# A nanobody against the helical face of a DUF2007 protein

The nanobody covers a largely helical surface of a DUF2007 domain-containing protein from Saprospiraceae, where leucines, isoleucines and a phenylalanine lie beside an acidic C-terminal stretch. Every structure and binding outcome here comes from computation rather than experiment.

Target sequence: MEGWKKIMTIKDNYLAELKRVFLSKNGIDAMLMSKSQESIKFSLNGIDLYVREGQFEIASILLFENEED

Starting nanobody: EVQLVESGGGVVQPGGSLRLSCAASGFTVSSFIMYWYRQAAGIERELIASITRRGRIAYVDSVKGRFTISRDNSENTMYLQMNSLRAEDTGLYYCAALDPGGRRSPGGPLPDYWGQGTLVTVSS

This is the structural model for those sequences.
């Protein structure tokens, strides 16, 4: 997707929405996508979380704050 | 008691510079993950810069190359050097801190501690 970058894939639809909301509370535009819009609830490949490309680096710190430390 | 106190805000012309300070007490600035947020009138707070415990730094692209986050452990203070300021940089600037040993939610942890904010106005 133009202007968006995949930051993680999440198997649990409820957890995916919780992460989208968390990013939104920090002013980060986020979007959930599956390979099929009809199957977002039942995607066997998980649900992809996208953020705006210009917010990718800082969103990574927010989502994975202990990854580097 | 943990406290964060911002200072250094003011009124500047476009193209100008300001240095914000975030003086910390009750913890060492290098032991928490530290953040700068800003909030313009009528919109959500936006995370703009962060520095991890080991000093890894991230920015949103809209400030990258113009703003520099840093910290000084001897002064227990975090800074935001803001250069080439634009009208759209106008807003309240907050520092915030996350205790890495604190509670975690499934969506992700919000910062545990917040300053009161310092106002930056960029106008002609």
């Amino acid at each position: 997707m133009e202007g968006w970058k995949k930051i993680m894939t999440i198997k649990d639809n409820y957890l995916a929405e919780l992460k989208r909301v968390f990013l939104s509370k920090n002013g980060i535009d986020a979007m959930l996508m599956s390979k099929s819009q009809e199957s977002i609830k039942f995607s066997l490949n998980g649900i992809d979380l996208y953020v705006r490309e210009g917010q990718f680096e800082i969103a990574s710190i927010l989502l994975f704050e202990n990854e580097e430390d | 008691e943990v406290q964060l106190v911002e200072s250094g805000g003011g009124v500047v012309q476009p193209g100008g510079s300001l240095r914000l300070s975030c003086a910390a007490s009750g913890f060492t600035v290098s032991s928490f993950i530290m953040y700068w947020y800003r909030q313009a009138a009528g919109i959500e707070r936006e995370l703009i810069a962060s520095i991890t415990r080991r000093g890894r730094i991230a920015y949103v692209d809209s400030v990258k190359g113009r703003f520099t986050i840093s910290r000084d452990n001897s002064e227990n203070t975090m800074y935001l050097q803001m250069n080439s300021l634009r009208a759209e940089d106008t807003g309240l600037y907050y520092c915030a801190a996350l205790d890495p040993g604190g509670r975690r939610s499934p969506g992700g942890p919000l910062p545990d501690y917040w300053g009161q904010g310092t106002l930056v106005t960029v106008s002609s």

Numbering runs sequentially along each chain, without an antibody scheme. The nanobody's framework hydrogen-bonds to target N26, G27 and G54. CDR2 covers target I58 and I61 and offers arginines to the acidic tail, while CDR3 rests against target L18 and F22.

## R54H and P106W

This mutant's predicted engagement with the target fades. In CDR3, tryptophan meets target L18 as proline does, finding no new partner for its bulk. In CDR2, histidine gives up most of the positive charge near target E68 and D69. Either change could be responsible.

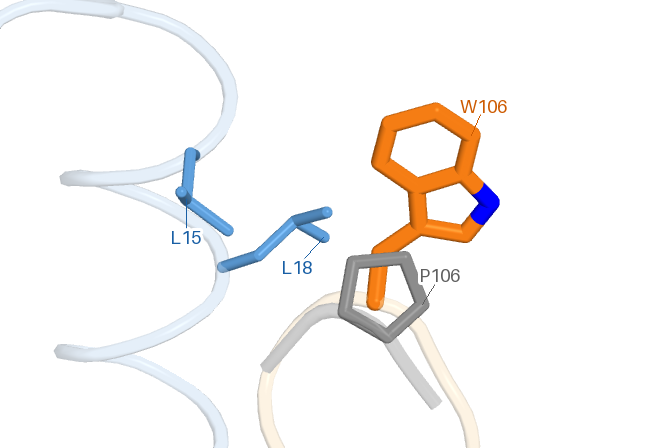
P106W beside target L15 and L18, with the old side chain gray, the new one orange and target residues blue. Dashes in these pictures mark polar contacts in a single prediction; the text goes by what most predictions agree on, which may be fewer bonds.

## L98R and P109I

These CDR3 substitutions leave predicted affinity about the same. R98 forms a salt bridge with target E65, and I109 lies against target L62, F64 and E65. However, binder Y35 leaves target L62, and binder T52 and A58 leave target I61, perhaps cancelling the gains. Neither substitution is kept.

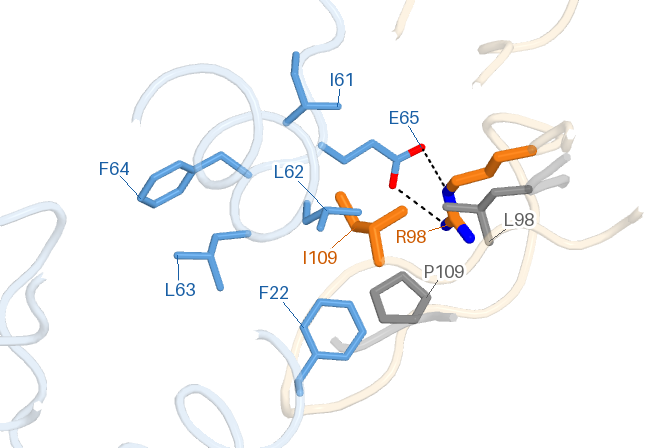
P109I and L98R with target F22 and I61 through E65.

## T52H and G107W

Modelled engagement is reduced relative to the working design. Beforehand, binder T52 rests on target I61, and G107 in CDR3 skims target L18, K19 and F22. The mutant cannot be placed reliably, so its contacts offer no explanation.

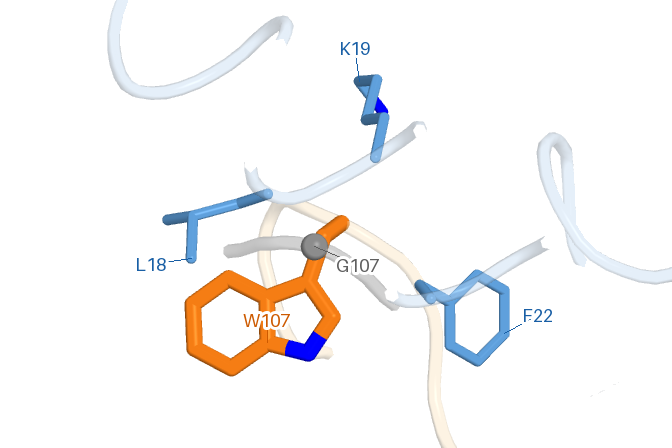
G107W with target L18, K19 and F22.

## F32G and I33N

Modelling this CDR1 pair suggests better binding. Position 32 makes no lasting target contact as either residue. I33 presses against target E65, whereas asparagine only brushes E65 and N66. A polar amide may suit that polar edge better, though the two substitutions cannot be separated. Both enter the working design.

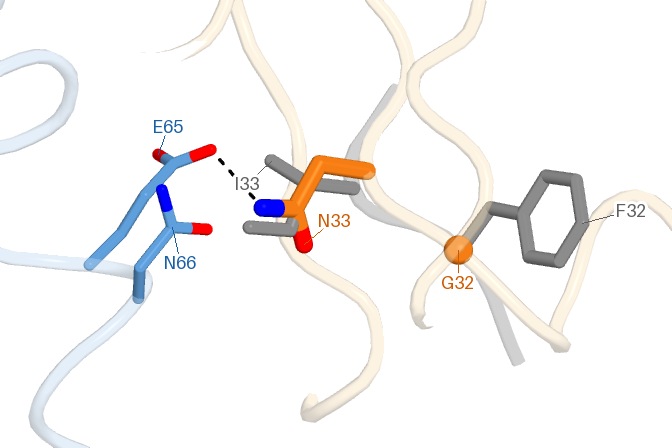
I33N and F32G with target E65 and N66.

## Y35W and A58R

Engagement is expected to weaken in this mutant. W35 in CDR1 turns a light touch on target L62 into packing against L62 and N66. R58 in CDR2 keeps alanine's contacts and adds a salt bridge to target E65. These apparent gains do not explain the decline.

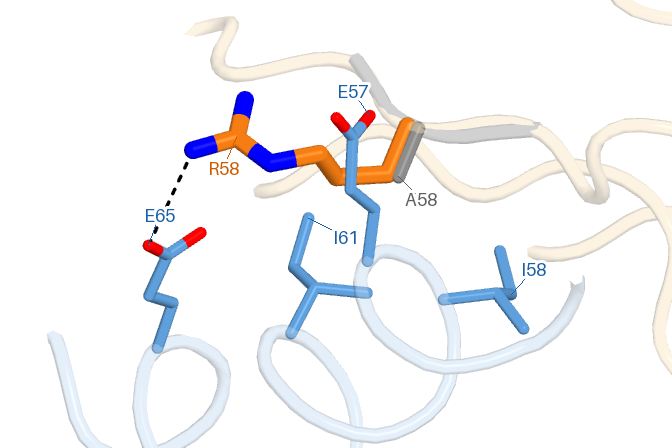
A58R with target E57, I58, I61 and E65.

## Y35M and G108Y

These substitutions compromise predicted affinity. M35 loses touch with the target, while Y108 in CDR3 reaches target K19 and F22. Binder P106 leaves target L18, and the working design's backbone hydrogen bond from G107 to target K19 disappears, suggesting that the ring displaces the loop.

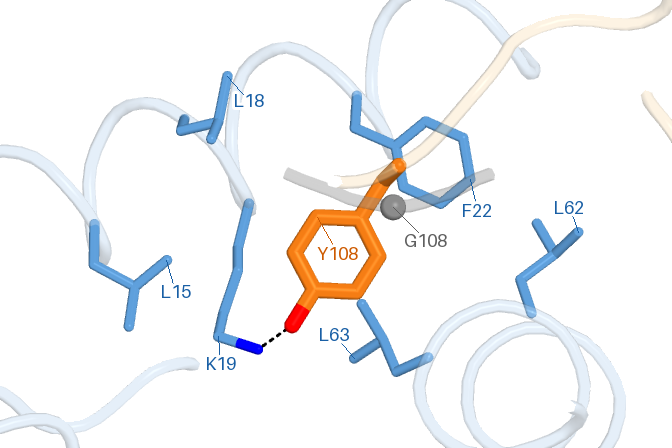
G108Y with target residues including K19 and F22.

## R56H and G107D

Computed engagement falls below that of the working design. In CDR2, histidine trades arginine's packing on target I61 for a hydrogen bond to E65. D107 takes over target L18 from binder P106, putting a carboxylate against a hydrophobic side chain, plausibly a poor exchange.

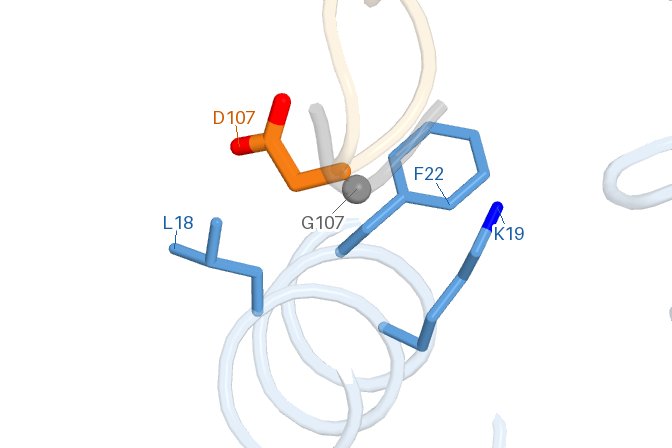
G107D with target L18, K19 and F22.

## Y59I and G108M

The prediction for this pair is poorer binding. I59 in CDR2 loses tyrosine's glancing contact with target I58. M108 settles against target F22, but binder P106 and G107 again release target L18 and K19, as though a side chain here disturbs its neighbours.

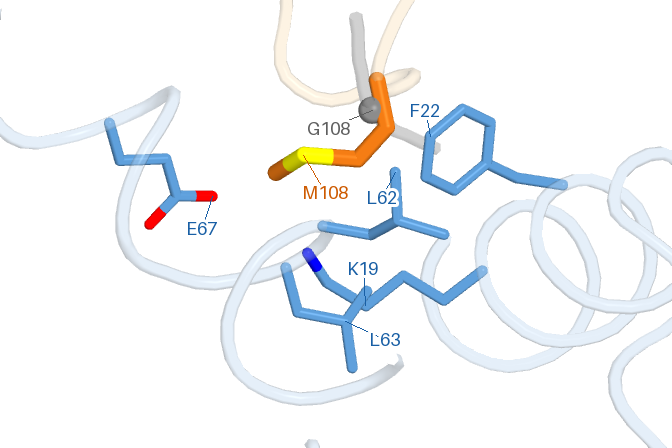
G108M with target K19, F22, L62, L63 and E67.

## A58L and P106D

This mutant's predicted engagement fades sharply. Binder A58 normally nestles against target E57, I58 and I61, and binder P106 against target L18. Leucine might crowd the first site and aspartate bring charge into the second, but without a reliable pose this is conjecture.

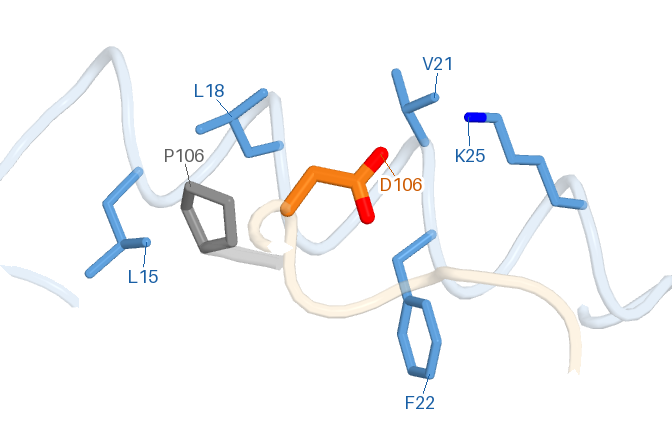
P106D laid onto the working design's pose, with target L15, L18, V21, F22 and K25.

## R53Y and G108W

The pair lowers expected affinity. Tyrosine removes the salt bridge from CDR2's R53 to target D69. W108 spreads across target L15, L18, K19, F22 and L63, yet binder P106 and G107 lose their holds once more. Lost charge and a shifted loop may both contribute.

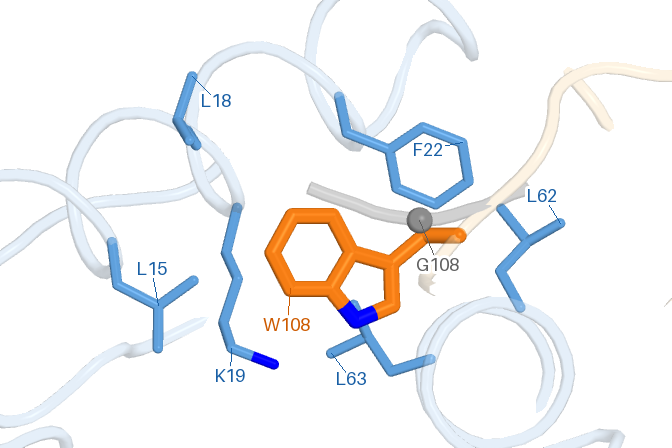
G108W with target L15, L18, K19, F22, L62 and L63.

## N33D

Modelled engagement is comparable to that of the working design. Aspartate grazes target E65 and N66 just as asparagine does, perhaps too loosely for repulsion from the glutamate to matter. The binder keeps N33.

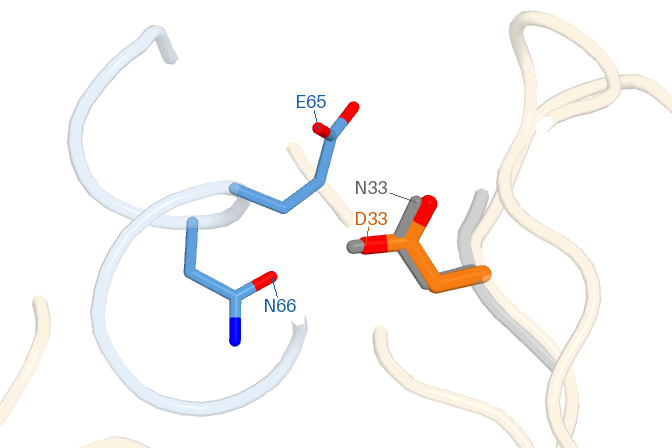
N33D with target E65 and N66.

## P109A

Modelling this CDR3 substitution points to better binding. Alanine, like proline, only skims target F22. Nearby, binder L110 gains packing against target K25, while binder G107 loses its hydrogen bond to target K19, so that bond appears dispensable. Removing proline's ring may let the loop settle differently. A109 joins the working design.

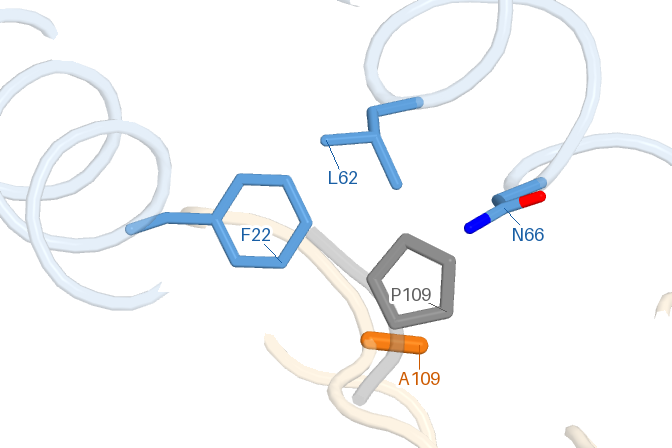
P109A with target F22, L62 and N66.

## Y59M and G107M

This mutant is predicted to engage more weakly. Binder position 59 stays peripheral. M107 lies against target L18 and F22 and restores the backbone bond to K19, but binder P106 and L110 lose target L18 and K25, respectively. The new packing seems to come at its neighbours' expense.

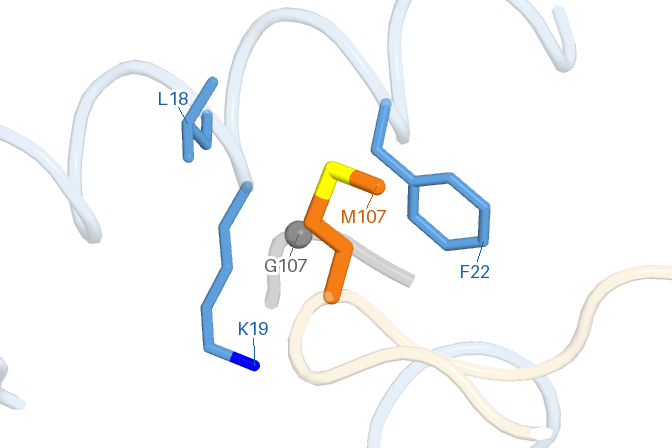
G107M with target L18, K19 and F22.

## S50T and A109N

Together these boost predicted affinity. In CDR2, serine scarcely reaches target I58 and I61, whereas threonine, with its extra methyl, packs against both. N109 stays as lightly engaged with target F22 and N66 as alanine. The contacts point to threonine, although no mutant isolates it. Both are carried forward.

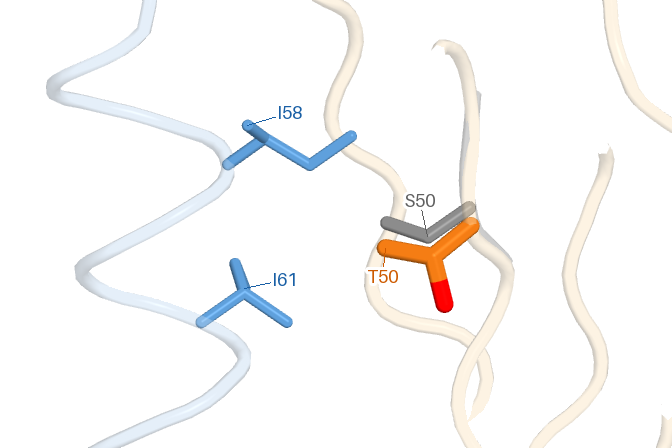
S50T with target I58 and I61.

## L98K

Computed engagement stays about level with the working design. Leucine brushes target N66, while lysine finds no stable partner despite the acidic tail, and binder Y35 slips off target L62. L98 is retained.

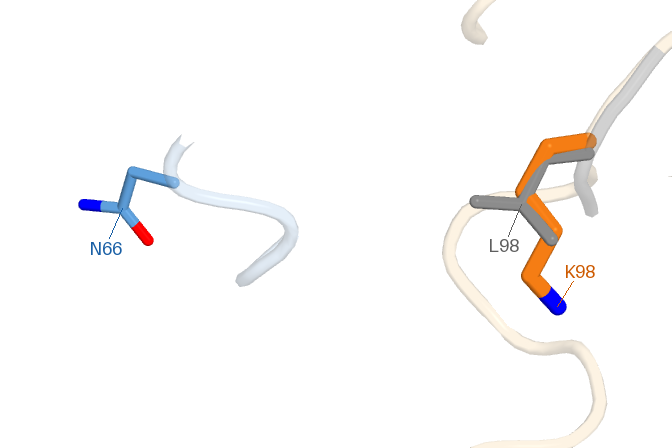
L98K with target N66.

## R56H and N109Y

The calculation suggests poorer binding for this pair. H56 again exchanges packing on target I61 for a hydrogen bond to E65. Y109 only grazes target F22 and N66 despite its size, and binder Y35 loses target L62. Reduced hydrophobic cover may account for the decline.

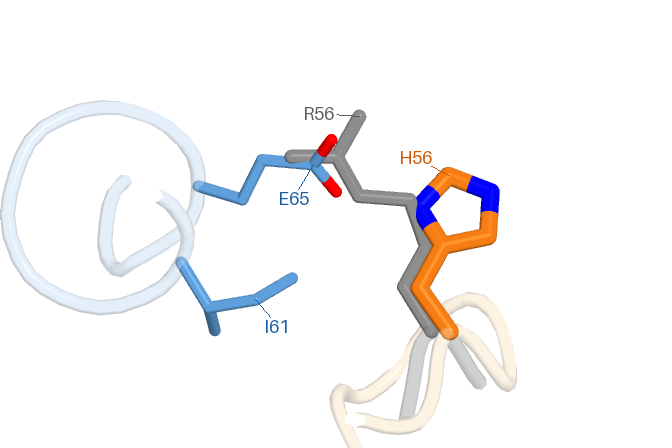
R56H with target I61 and E65.

## G107Y and N109P

Predicted engagement drops steeply in this mutant. Y107 leans on target L18 and K19, and P109 on target N66, while binder Y35 leaves target L62. Replacing a flexible glycine and restoring proline may together restrict CDR3 too much.

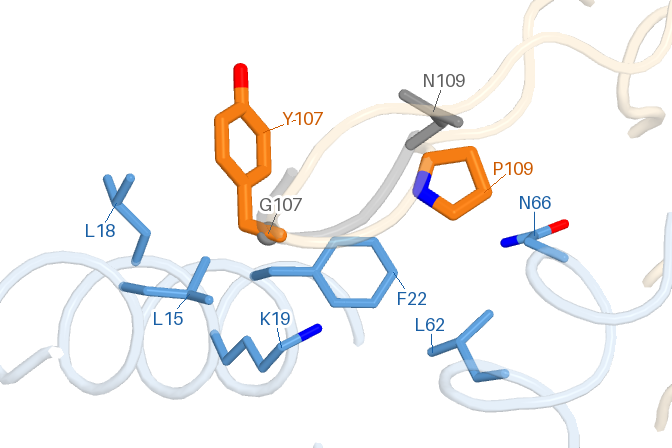
G107Y and N109P with target residues including L18, K19 and N66.

## G107F and G108T

These substitutions severely compromise modelled affinity. F107 reaches target L18, but T108 makes no lasting contact, and binder Y35 and L110 lose target L62 and F22, respectively. The glycines may permit a close turn that larger residues cannot reproduce.

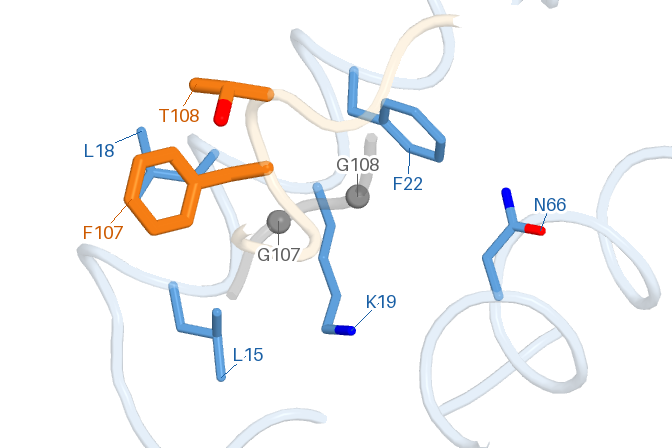
G107F and G108T with target L15, L18, K19, F22 and N66.

## T52L and G108P

Expected engagement is far below that of the working design. Binder position 52 switches from target E65 to I61, and P108 meets target F22 and L63, while binder Y35 loses target L62. The new pairings look chemically reasonable, so proline's backbone constraint is a possible cause.

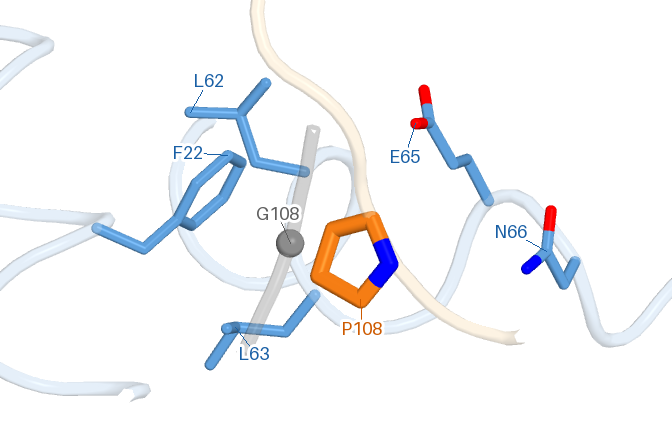
G108P with target F22, L62, L63, E65 and N66.

## What this target wants from a binder

The best design carries F32G, I33N, S50T and P109N. It is predicted to bind far better than the starting nanobody, with a confidently modelled interface.

Final sequence: EVQLVESGGGVVQPGGSLRLSCAASGFTVSSGNMYWYRQAAGIERELIATITRRGRIAYVDSVKGRFTISRDNSENTMYLQMNSLRAEDTGLYYCAALDPGGRRSPGGNLPDYWGQGTLVTVSS

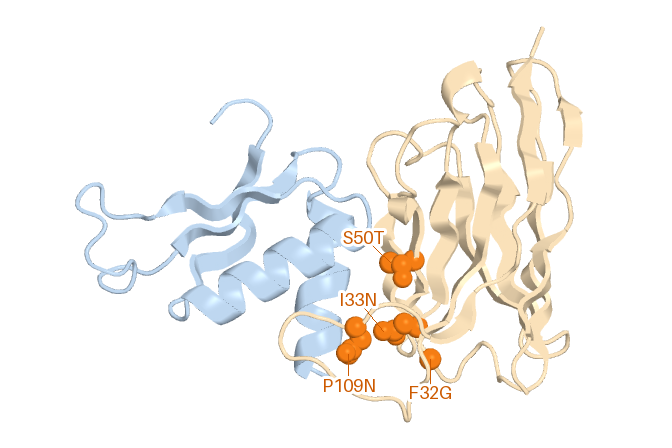
The final complex, with the target pale blue, the binder pale orange and side chains that differ from the start as orange spheres.

The predictions favor close hydrophobic cover of target I58, I61 and L62, supplied by binder Y35, L47, R56 and V60 and the compact T50 and A58. Hydrogen bonds hold the framework in place, from Y37 and the L47 backbone to target N26, and from the D61 backbone to target G54. Positive side chains suit the acidic rim, where binder R53 and R54 pair with target D69, and binder K64 with target E57. In CDR1, glycine at 32 with asparagine or aspartate at 33 is preferred to the original hydrophobic pair.

In CDR3, the predictions favor nonpolar P106 against target L18, L110 against target F22 and K25, glycines at 107 and 108, and alanine or asparagine rather than proline at 109. Every mutant replacing binder P106, G107 or G108 fares worse, as do those enlarging T52 or A58 or replacing Y35 or R56, although each carries a second substitution. The main thing to avoid is bulk or rigidity in the glycine turn, even where it appears to add contacts.